# A Minibinder Against a Kyanoviridae Glutaredoxin

A histidine on one of the target's helices lay at the heart of the site, offering both a flat ring for packing and nitrogens for hydrogen bonding. The target was a glutaredoxin from Kyanoviridae, and its partner an 81-residue minibinder. All structures and changes in binding described here were computed, and none was measured.

Target sequence: MQNNMDIVMYSIPGCKYCLHAKELFRRAKVDYEHYVVGKDLTKTDLLEKYPLAHGYPYIVIDGEPIVGGLVETAKLFVQKGLVSSKS

Starting binder sequence: MNEELERLYEIAMQYLKAGDFEAKEKYFKQFLKLLLKNPSEEANEFFKEVIEELHEKMSEEQEEKFIEFTIEFMIQEFEND

Backbone model:
Amino acid sequence: MQNNMDIVMYSIPGCKYCLHAKELFRRAKVDYEHYVVGKDLTKTDLLEKYPLAHGYPYIVIDGEPIVGGLVETAKLFVQKGLVSSKS
Amino acid sequence: MNEELERLYEIAMQYLKAGDFEAKEKYFKQFLKLLLKNPSEEANEFFKEVIEELHEKMSEEQEEKFIEFTIEFMIQEFEND
């Protein structure tokens, strides 16, 4: 049941901070959809769906934007037991 | 919040001034630890800026290790919280 989350990440080209989110998702072994604003959709398209969107990576889980982005997503994944530190 | 941002700024300045890898790693860990205990939109934006600046100074090999280190340390800190 843990891997049935609907995870979507919106990024922009050249976003190095977004690479850290990809590593978090890799560690958690979760599937996610990844869309690049300016390639896969426009900023206007994003704002039509999420009018308060700002900052990349913009992470949405089960239709709910994660306020705090990467940092809060990492906290959530630890709380859910999806990731753990290496021994 | 202004006090917490001042501490983050001071640690970032010590990081930039550090002359070797061991010292830089020490200050980055201090920065991340303070950030994770005092989250805010402003602090998260400052963290993102630091990450982006650090990547500009790295080879691809260094970037890969940096990404792994950052995520591992973040996981460790939240486990201890």

The binder's third helix ran past target Lys16, Tyr17 and that histidine, His20. Its fourth helix stretched from His20 across target Arg27 and Val71 to the loop around Ser85. Each mutant was made from the running best, initially the starting design, and compared with it.

## E41P and I51V

Against the running best, E41P with I51V was predicted to be equivalent, and neither was kept. Both lay in the third helix. Proline gave up Glu41's hydrogen bond to target His54 and rested on target Val67, while valine, though smaller than Ile51, still reached target Tyr17 and His20. Binder Lys48 lost its bond to the backbone of target Tyr56, but binder Asn44 gained contacts with target Tyr17 and Gly68, perhaps in compensation.

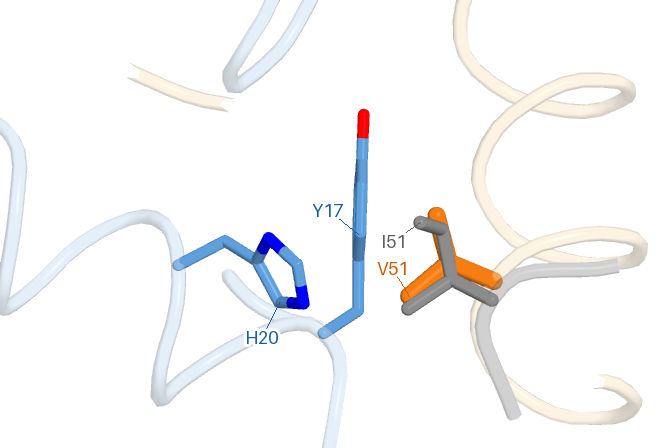
I51V beside target Tyr17 and His20, with the old side chain gray, the new one orange and target residues blue. Dashes in these pictures mark polar contacts in a single prediction; the description keeps to bonds found in a majority of the models.

## K48R and E72Q

For K48R with E72Q, the computed call was no difference, and the pair was set aside. Arginine lay against target Tyr17 as Lys48 had, without bonding to the Tyr56 backbone. In the fourth helix, glutamine turned Glu72's salt bridge with target Arg27 into a hydrogen bond, staying beside target Ser85 but leaving Lys86. A negative charge there appeared dispensable.

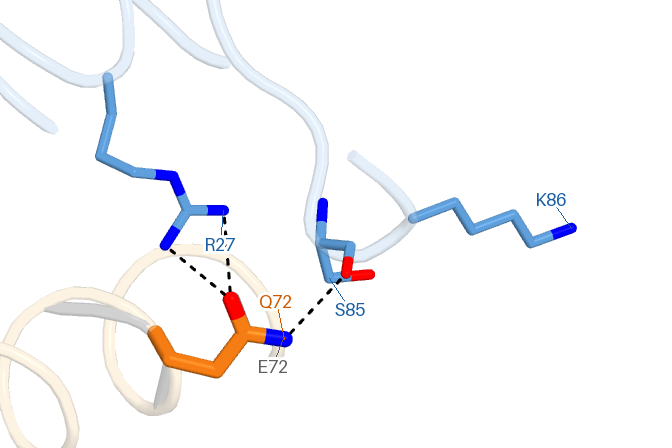
E72Q with target Arg27, Ser85 and Lys86.

## N44I and D81Q

In a word, the prediction for N44I with D81Q was better, and this mutant became the running best. Asn44, in the third helix, had only grazed target Gly68 and Val71. Isoleucine settled against both, and binder Pro39 also met Val71. At the binder's tip, Gln81 brushed target Lys75, where aspartate had made no lasting contact. Covering a nonpolar patch with a branched hydrocarbon was the more plausible source of the gain, although the changes were not separated.

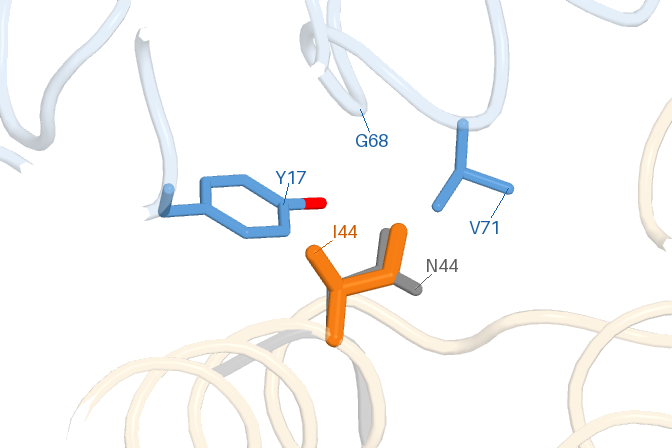
N44I with target Tyr17, Gly68 and Val71.

## E52A and E72I

Following E52A and E72I, the complex showed essentially unchanged predicted binding, and neither was retained. Alanine abandoned the hydrogen bonds from Glu52, in the third helix, to the backbone of target Lys16 and Tyr17. Isoleucine leaned on target Arg27 without a salt bridge and left Ser85 and Lys86. Binder Glu68 took over the pairing with Arg27, which may have cushioned these losses.

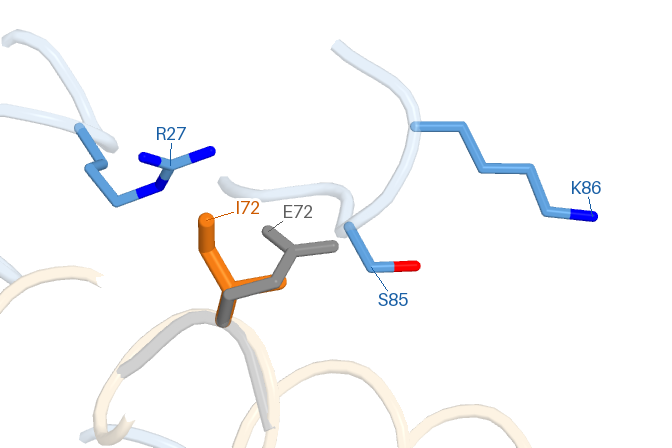
E72I with target Arg27, Ser85 and Lys86.

## M74R

M74R made a binder that was likely far poorer than the running best, and it was dropped. Met74, in the fourth helix, had rested on target Val71. With arginine, no reliable bound arrangement emerged. The probable difficulty was forcing a charged, strongly hydrated group onto a nonpolar surface.

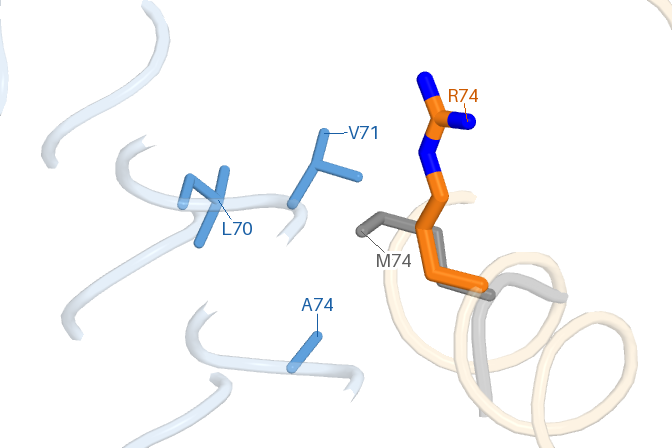
M74R with target Leu70, Val71 and Ala74.

## I71R and I75V

Placed in the running best, I71R and I75V shifted predicted binding sharply for the worse and were discarded. In the fourth helix, Ile71 had covered target His20, Glu23 and Leu24, and Ile75 had covered target Val78 and the loop from Val83 to Ser85. The mutant could not be positioned with confidence. Burying a charge seemed more disruptive than trimming a methyl group, but this pair alone could not assign the blame.

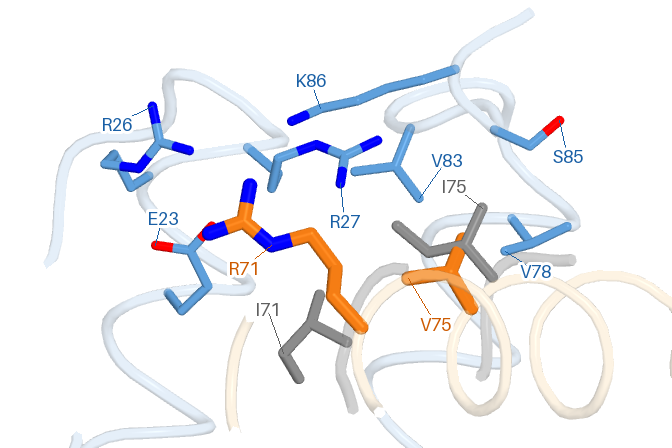
I71R and I75V, laid onto the earlier design's pose, with target Glu23, Arg26, Arg27, Val78, Val83, Ser85 and Lys86.

## K48E and H55Y

Relative to the running best, K48E with H55Y was predicted to bind much more weakly and was not kept. Glutamate stayed on target Tyr17 but lacked lysine's hydrogen bond to the Tyr56 backbone. Tyrosine preserved His55's contact with target Lys16 and bond to His20, and added packing on His20. Binder Met74, however, lost target Val71. Charge reversal or the larger ring might have disturbed the fit, though the contacts hardly explained so large a decline.

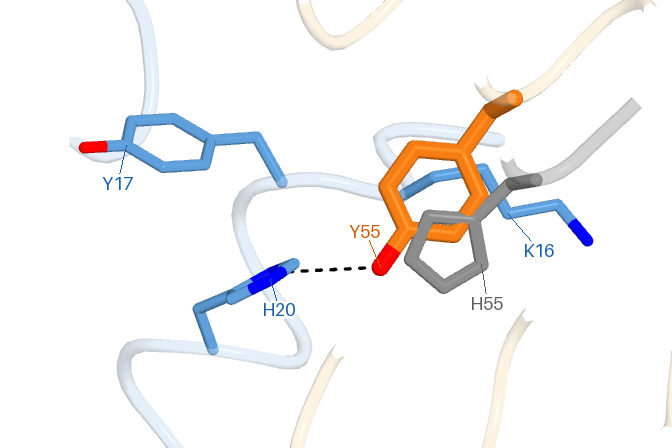
H55Y with target Lys16, Tyr17 and His20.

## L36E

The computed call on L36E was worse, so leucine stayed. Leu36, in the second helix, had only skimmed target Val71, and glutamate made no stable contact. Binder Pro39 and Ile44 both lost their hold on Val71, suggesting that the leucine supported a nonpolar cluster that a carboxylate unsettled.

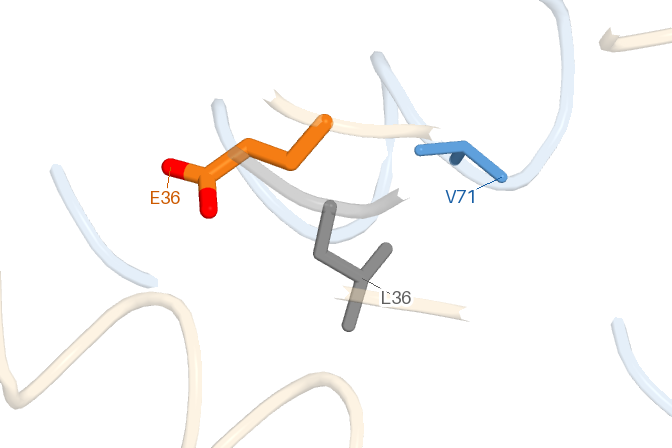
L36E with target Val71.

## P39H and K48Y

The short verdict on P39H with K48Y was far worse predicted binding, and both were dropped. Histidine kept the loop proline's contact with target Val71 and added a hydrogen bond to target Glu72. Tyrosine lay on target Tyr17 without Lys48's bond to the Tyr56 backbone. Binder Glu41 lost target His54, and binder Met74 lost Val71. A loosened loop or a bulky ring at position 48 could have been responsible.

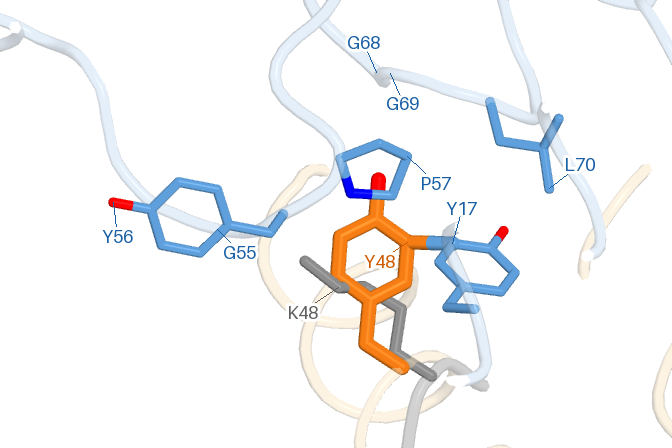
K48Y with target Tyr17, Gly55 to Pro57, and Gly68 to Leu70.

## F78L

After F78L, modelled binding was about the same, and phenylalanine was retained. Near the end of the fourth helix, leucine covered target Ala74, Lys75 and Val78 just as the ring had. Binder Met74 moved from target Val71 to Ala74, and binder Ile75 lost target Val78. The position seemed to need nonpolar bulk more than aromaticity.

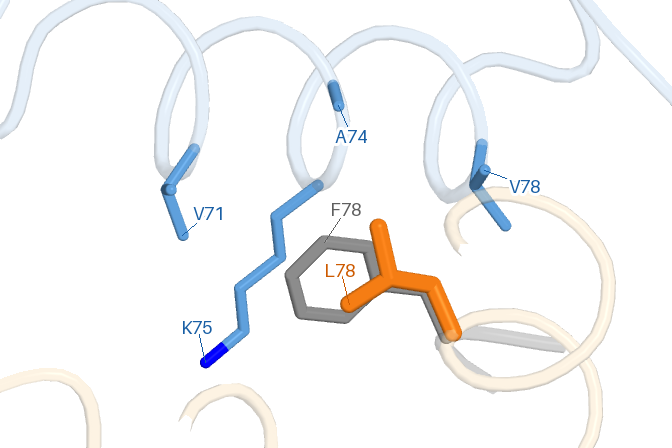
F78L with target Val71, Ala74, Lys75 and Val78.

## L36F and I71M

With L36F and I71M, the binder was likely poorer than the running best, and the pair was rejected. Phenylalanine made fuller contact with target Val71 than Leu36 had, but binder Met74 lost that valine. Methionine kept Ile71's contacts with target Glu23 and Leu24, yet reached toward Arg27 and left His20. Either crowding at Val71 or poorer coverage of His20 could have accounted for the decline.

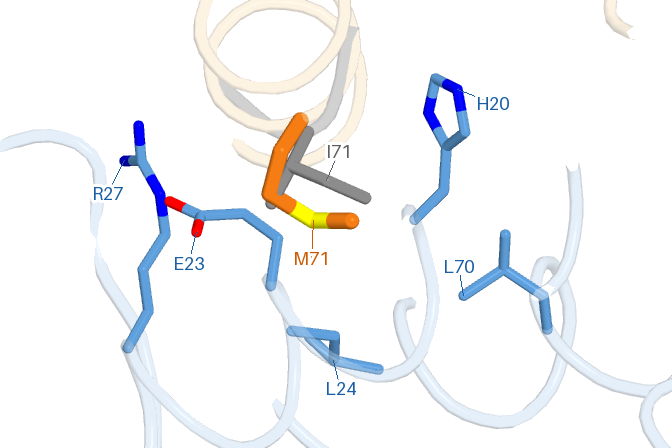
I71M with target His20, Glu23, Leu24, Arg27 and Leu70.

## Q81T

Introduced into the running best, Q81T left predicted binding about where it was and was not adopted. The terminal glutamine's faint contact with target Lys75 disappeared with threonine. That contact therefore seemed minor, consistent with N44I having driven the earlier gain.

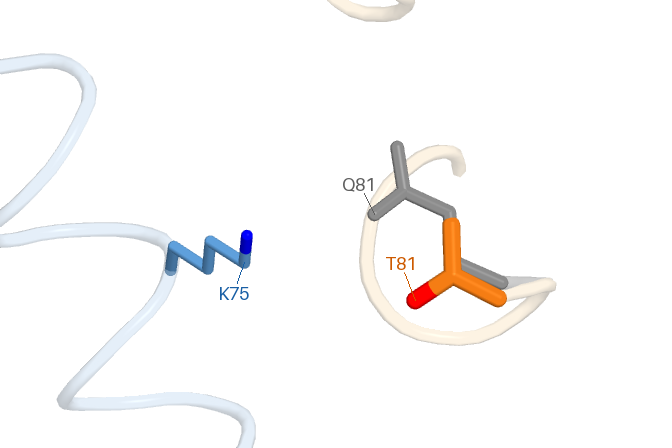
Q81T with target Lys75.

## I75V

I75V alone was predicted to be equivalent to the running best, so isoleucine remained. Valine made the same contacts with target Val78, Val83, Ser84 and Ser85, although binder Glu72 lost target Lys86. Since the smaller side chain sufficed, I71R became the likely cause of the large loss when the two changes were combined.

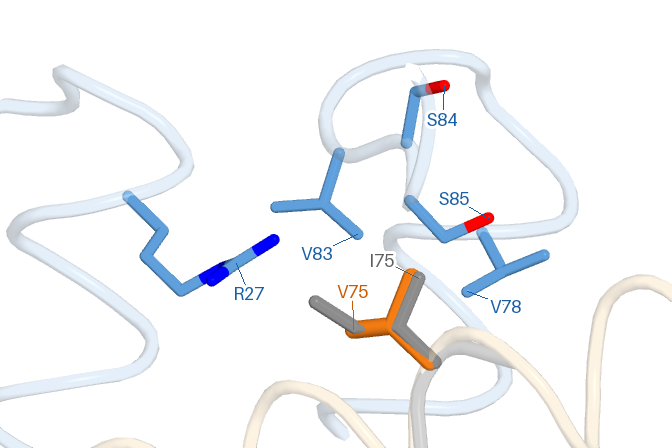
I75V with target Arg27, Val78, Val83, Ser84 and Ser85.

## E63I

E63I drew a computed call of no difference and was not carried forward. Glu63, early in the fourth helix, had formed a salt bridge with target Lys16, whereas isoleucine found no steady partner. Ion pairs at an interface's edge often contribute little because water competes for both charges, which may have applied here.

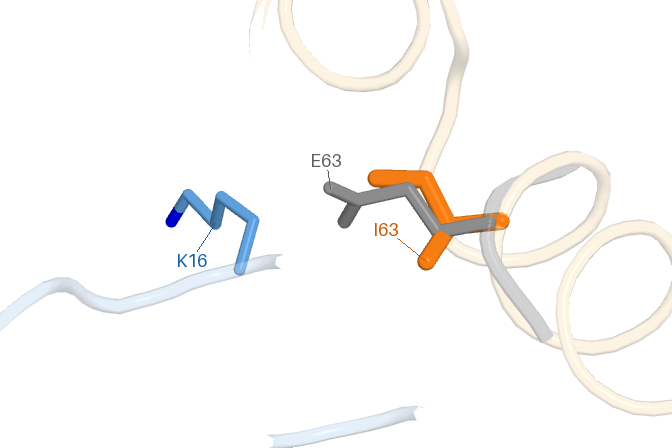
E63I with target Lys16.

## F66K and T70S

Summed up in a word, F66K with T70S was worse in the prediction, and both were discarded. Phe66 and Thr70, in the fourth helix, had both pressed against target His20. Lysine scarcely reached it, while serine offered a hydrogen bond in place of packing. Binder Phe47 also lost target Val71. The new bond apparently could not replace the nonpolar enclosure of the histidine.

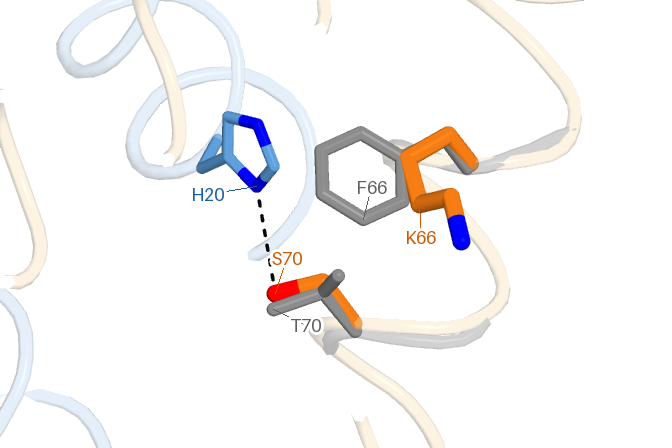
F66K and T70S with target His20.

## E72S

Following E72S, the complex showed improved predicted binding, and this mutant became the running best. Serine replaced glutamate's salt bridge to target Arg27 with a hydrogen bond and gave up target Ser85 and Lys86. Binder Glu79 gained a hydrogen bond to target Ser84. Glutamine and isoleucine, each paired with another change, had removed the charge without benefit, so serine's small size may have mattered, perhaps by letting the target loop settle.

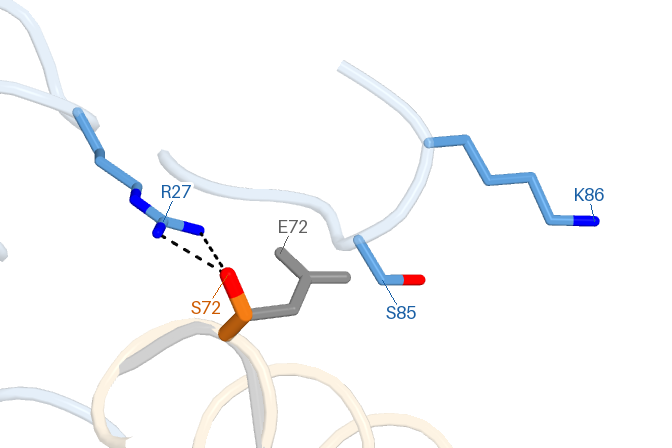
E72S with target Arg27, Ser85 and Lys86.

## I51Q and E52D

I51Q and E52D yielded what was likely a far poorer binder than the running best, and neither was kept. Glutamine retained Ile51's contacts with target Tyr17 and His20 and added a hydrogen bond to His20. The shorter aspartate lost Glu52's bonds to the backbone of target Lys16 and Tyr17. Alanine had lost those without evident cost, so suspicion fell on a buried amide at position 51 or an unpaired carboxylate at 52.

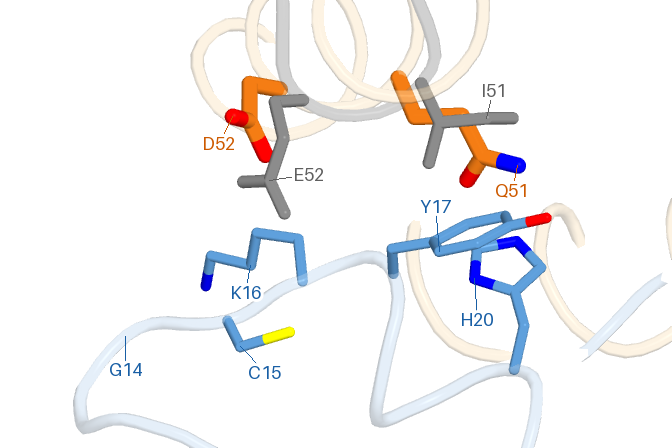
I51Q and E52D with target Gly14, Cys15, Lys16, Tyr17 and His20.

## K48I and E68R

Added to the running best, K48I and E68R shifted predicted binding unfavorably and were dropped. Isoleucine kept Lys48's packing on target Tyr17 but could not bond to the Tyr56 backbone. Position 68 lost its backbone hydrogen bond to target Arg27, and its arginine only brushed target Glu23. Since the Tyr56 bond had been lost harmlessly before, repulsion near Arg27 or the missing positive charge at 48 seemed likelier explanations.

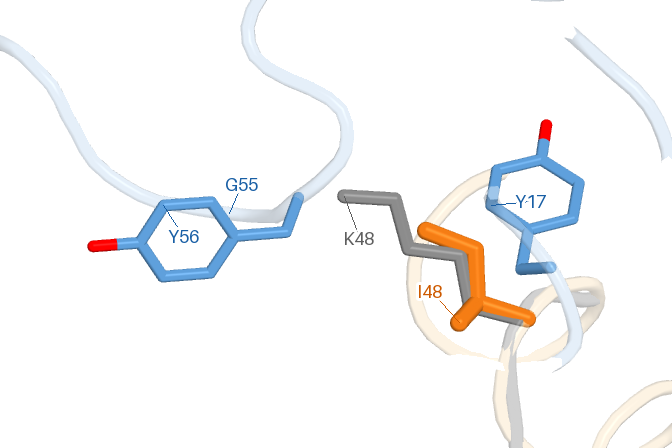
K48I with target Tyr17, Gly55 and Tyr56.

## What the Target Favored

The best design overall carried N44I, D81Q and E72S. It was predicted to bind far better than the start, with a confidently modelled interface.

Final binder sequence: MNEELERLYEIAMQYLKAGDFEAKEKYFKQFLKLLLKNPSEEAIEFFKEVIEELHEKMSEEQEEKFIEFTISFMIQEFENQ

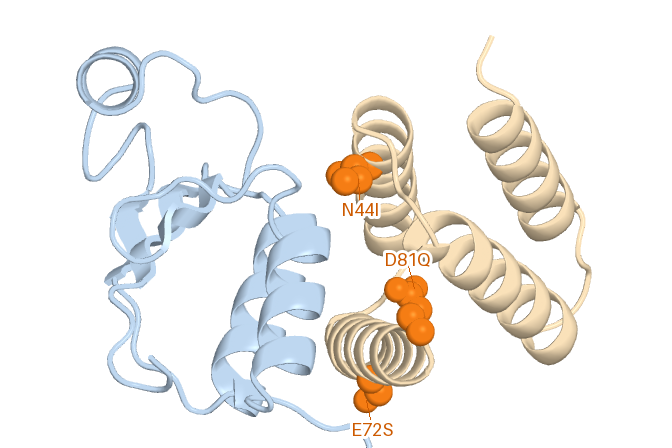
The final complex, with the target pale blue, the binder pale orange and side chains that differ from the start as orange spheres.

The predictions favored nonpolar cover over two areas. Around target Tyr17, His20 and Leu24, this came from binder Phe47, Ile51, Phe66, Ile67, Thr70 and Ile71. Around target Val71, it came chiefly from binder Ile44, Phe47 and Met74, with apparent support from Leu36. Binder positions 75 and 78 extended the cover toward target Val78 and accepted somewhat smaller hydrophobic side chains.

At the polar margins, the predictions favored a small serine at binder position 72, facing target Arg27. A long, positive side chain at 48 looked safest, although every substitution there came with a second change. The salt bridge from binder Glu63 and the side-chain contact at position 81 appeared optional.

The predictions argued against charge at binder positions 36 and 74, and probably 71. They also discouraged trading packing around target His20 for polar contacts, since mutants that did so, or that made position 51 polar, fared worse despite their new hydrogen bonds.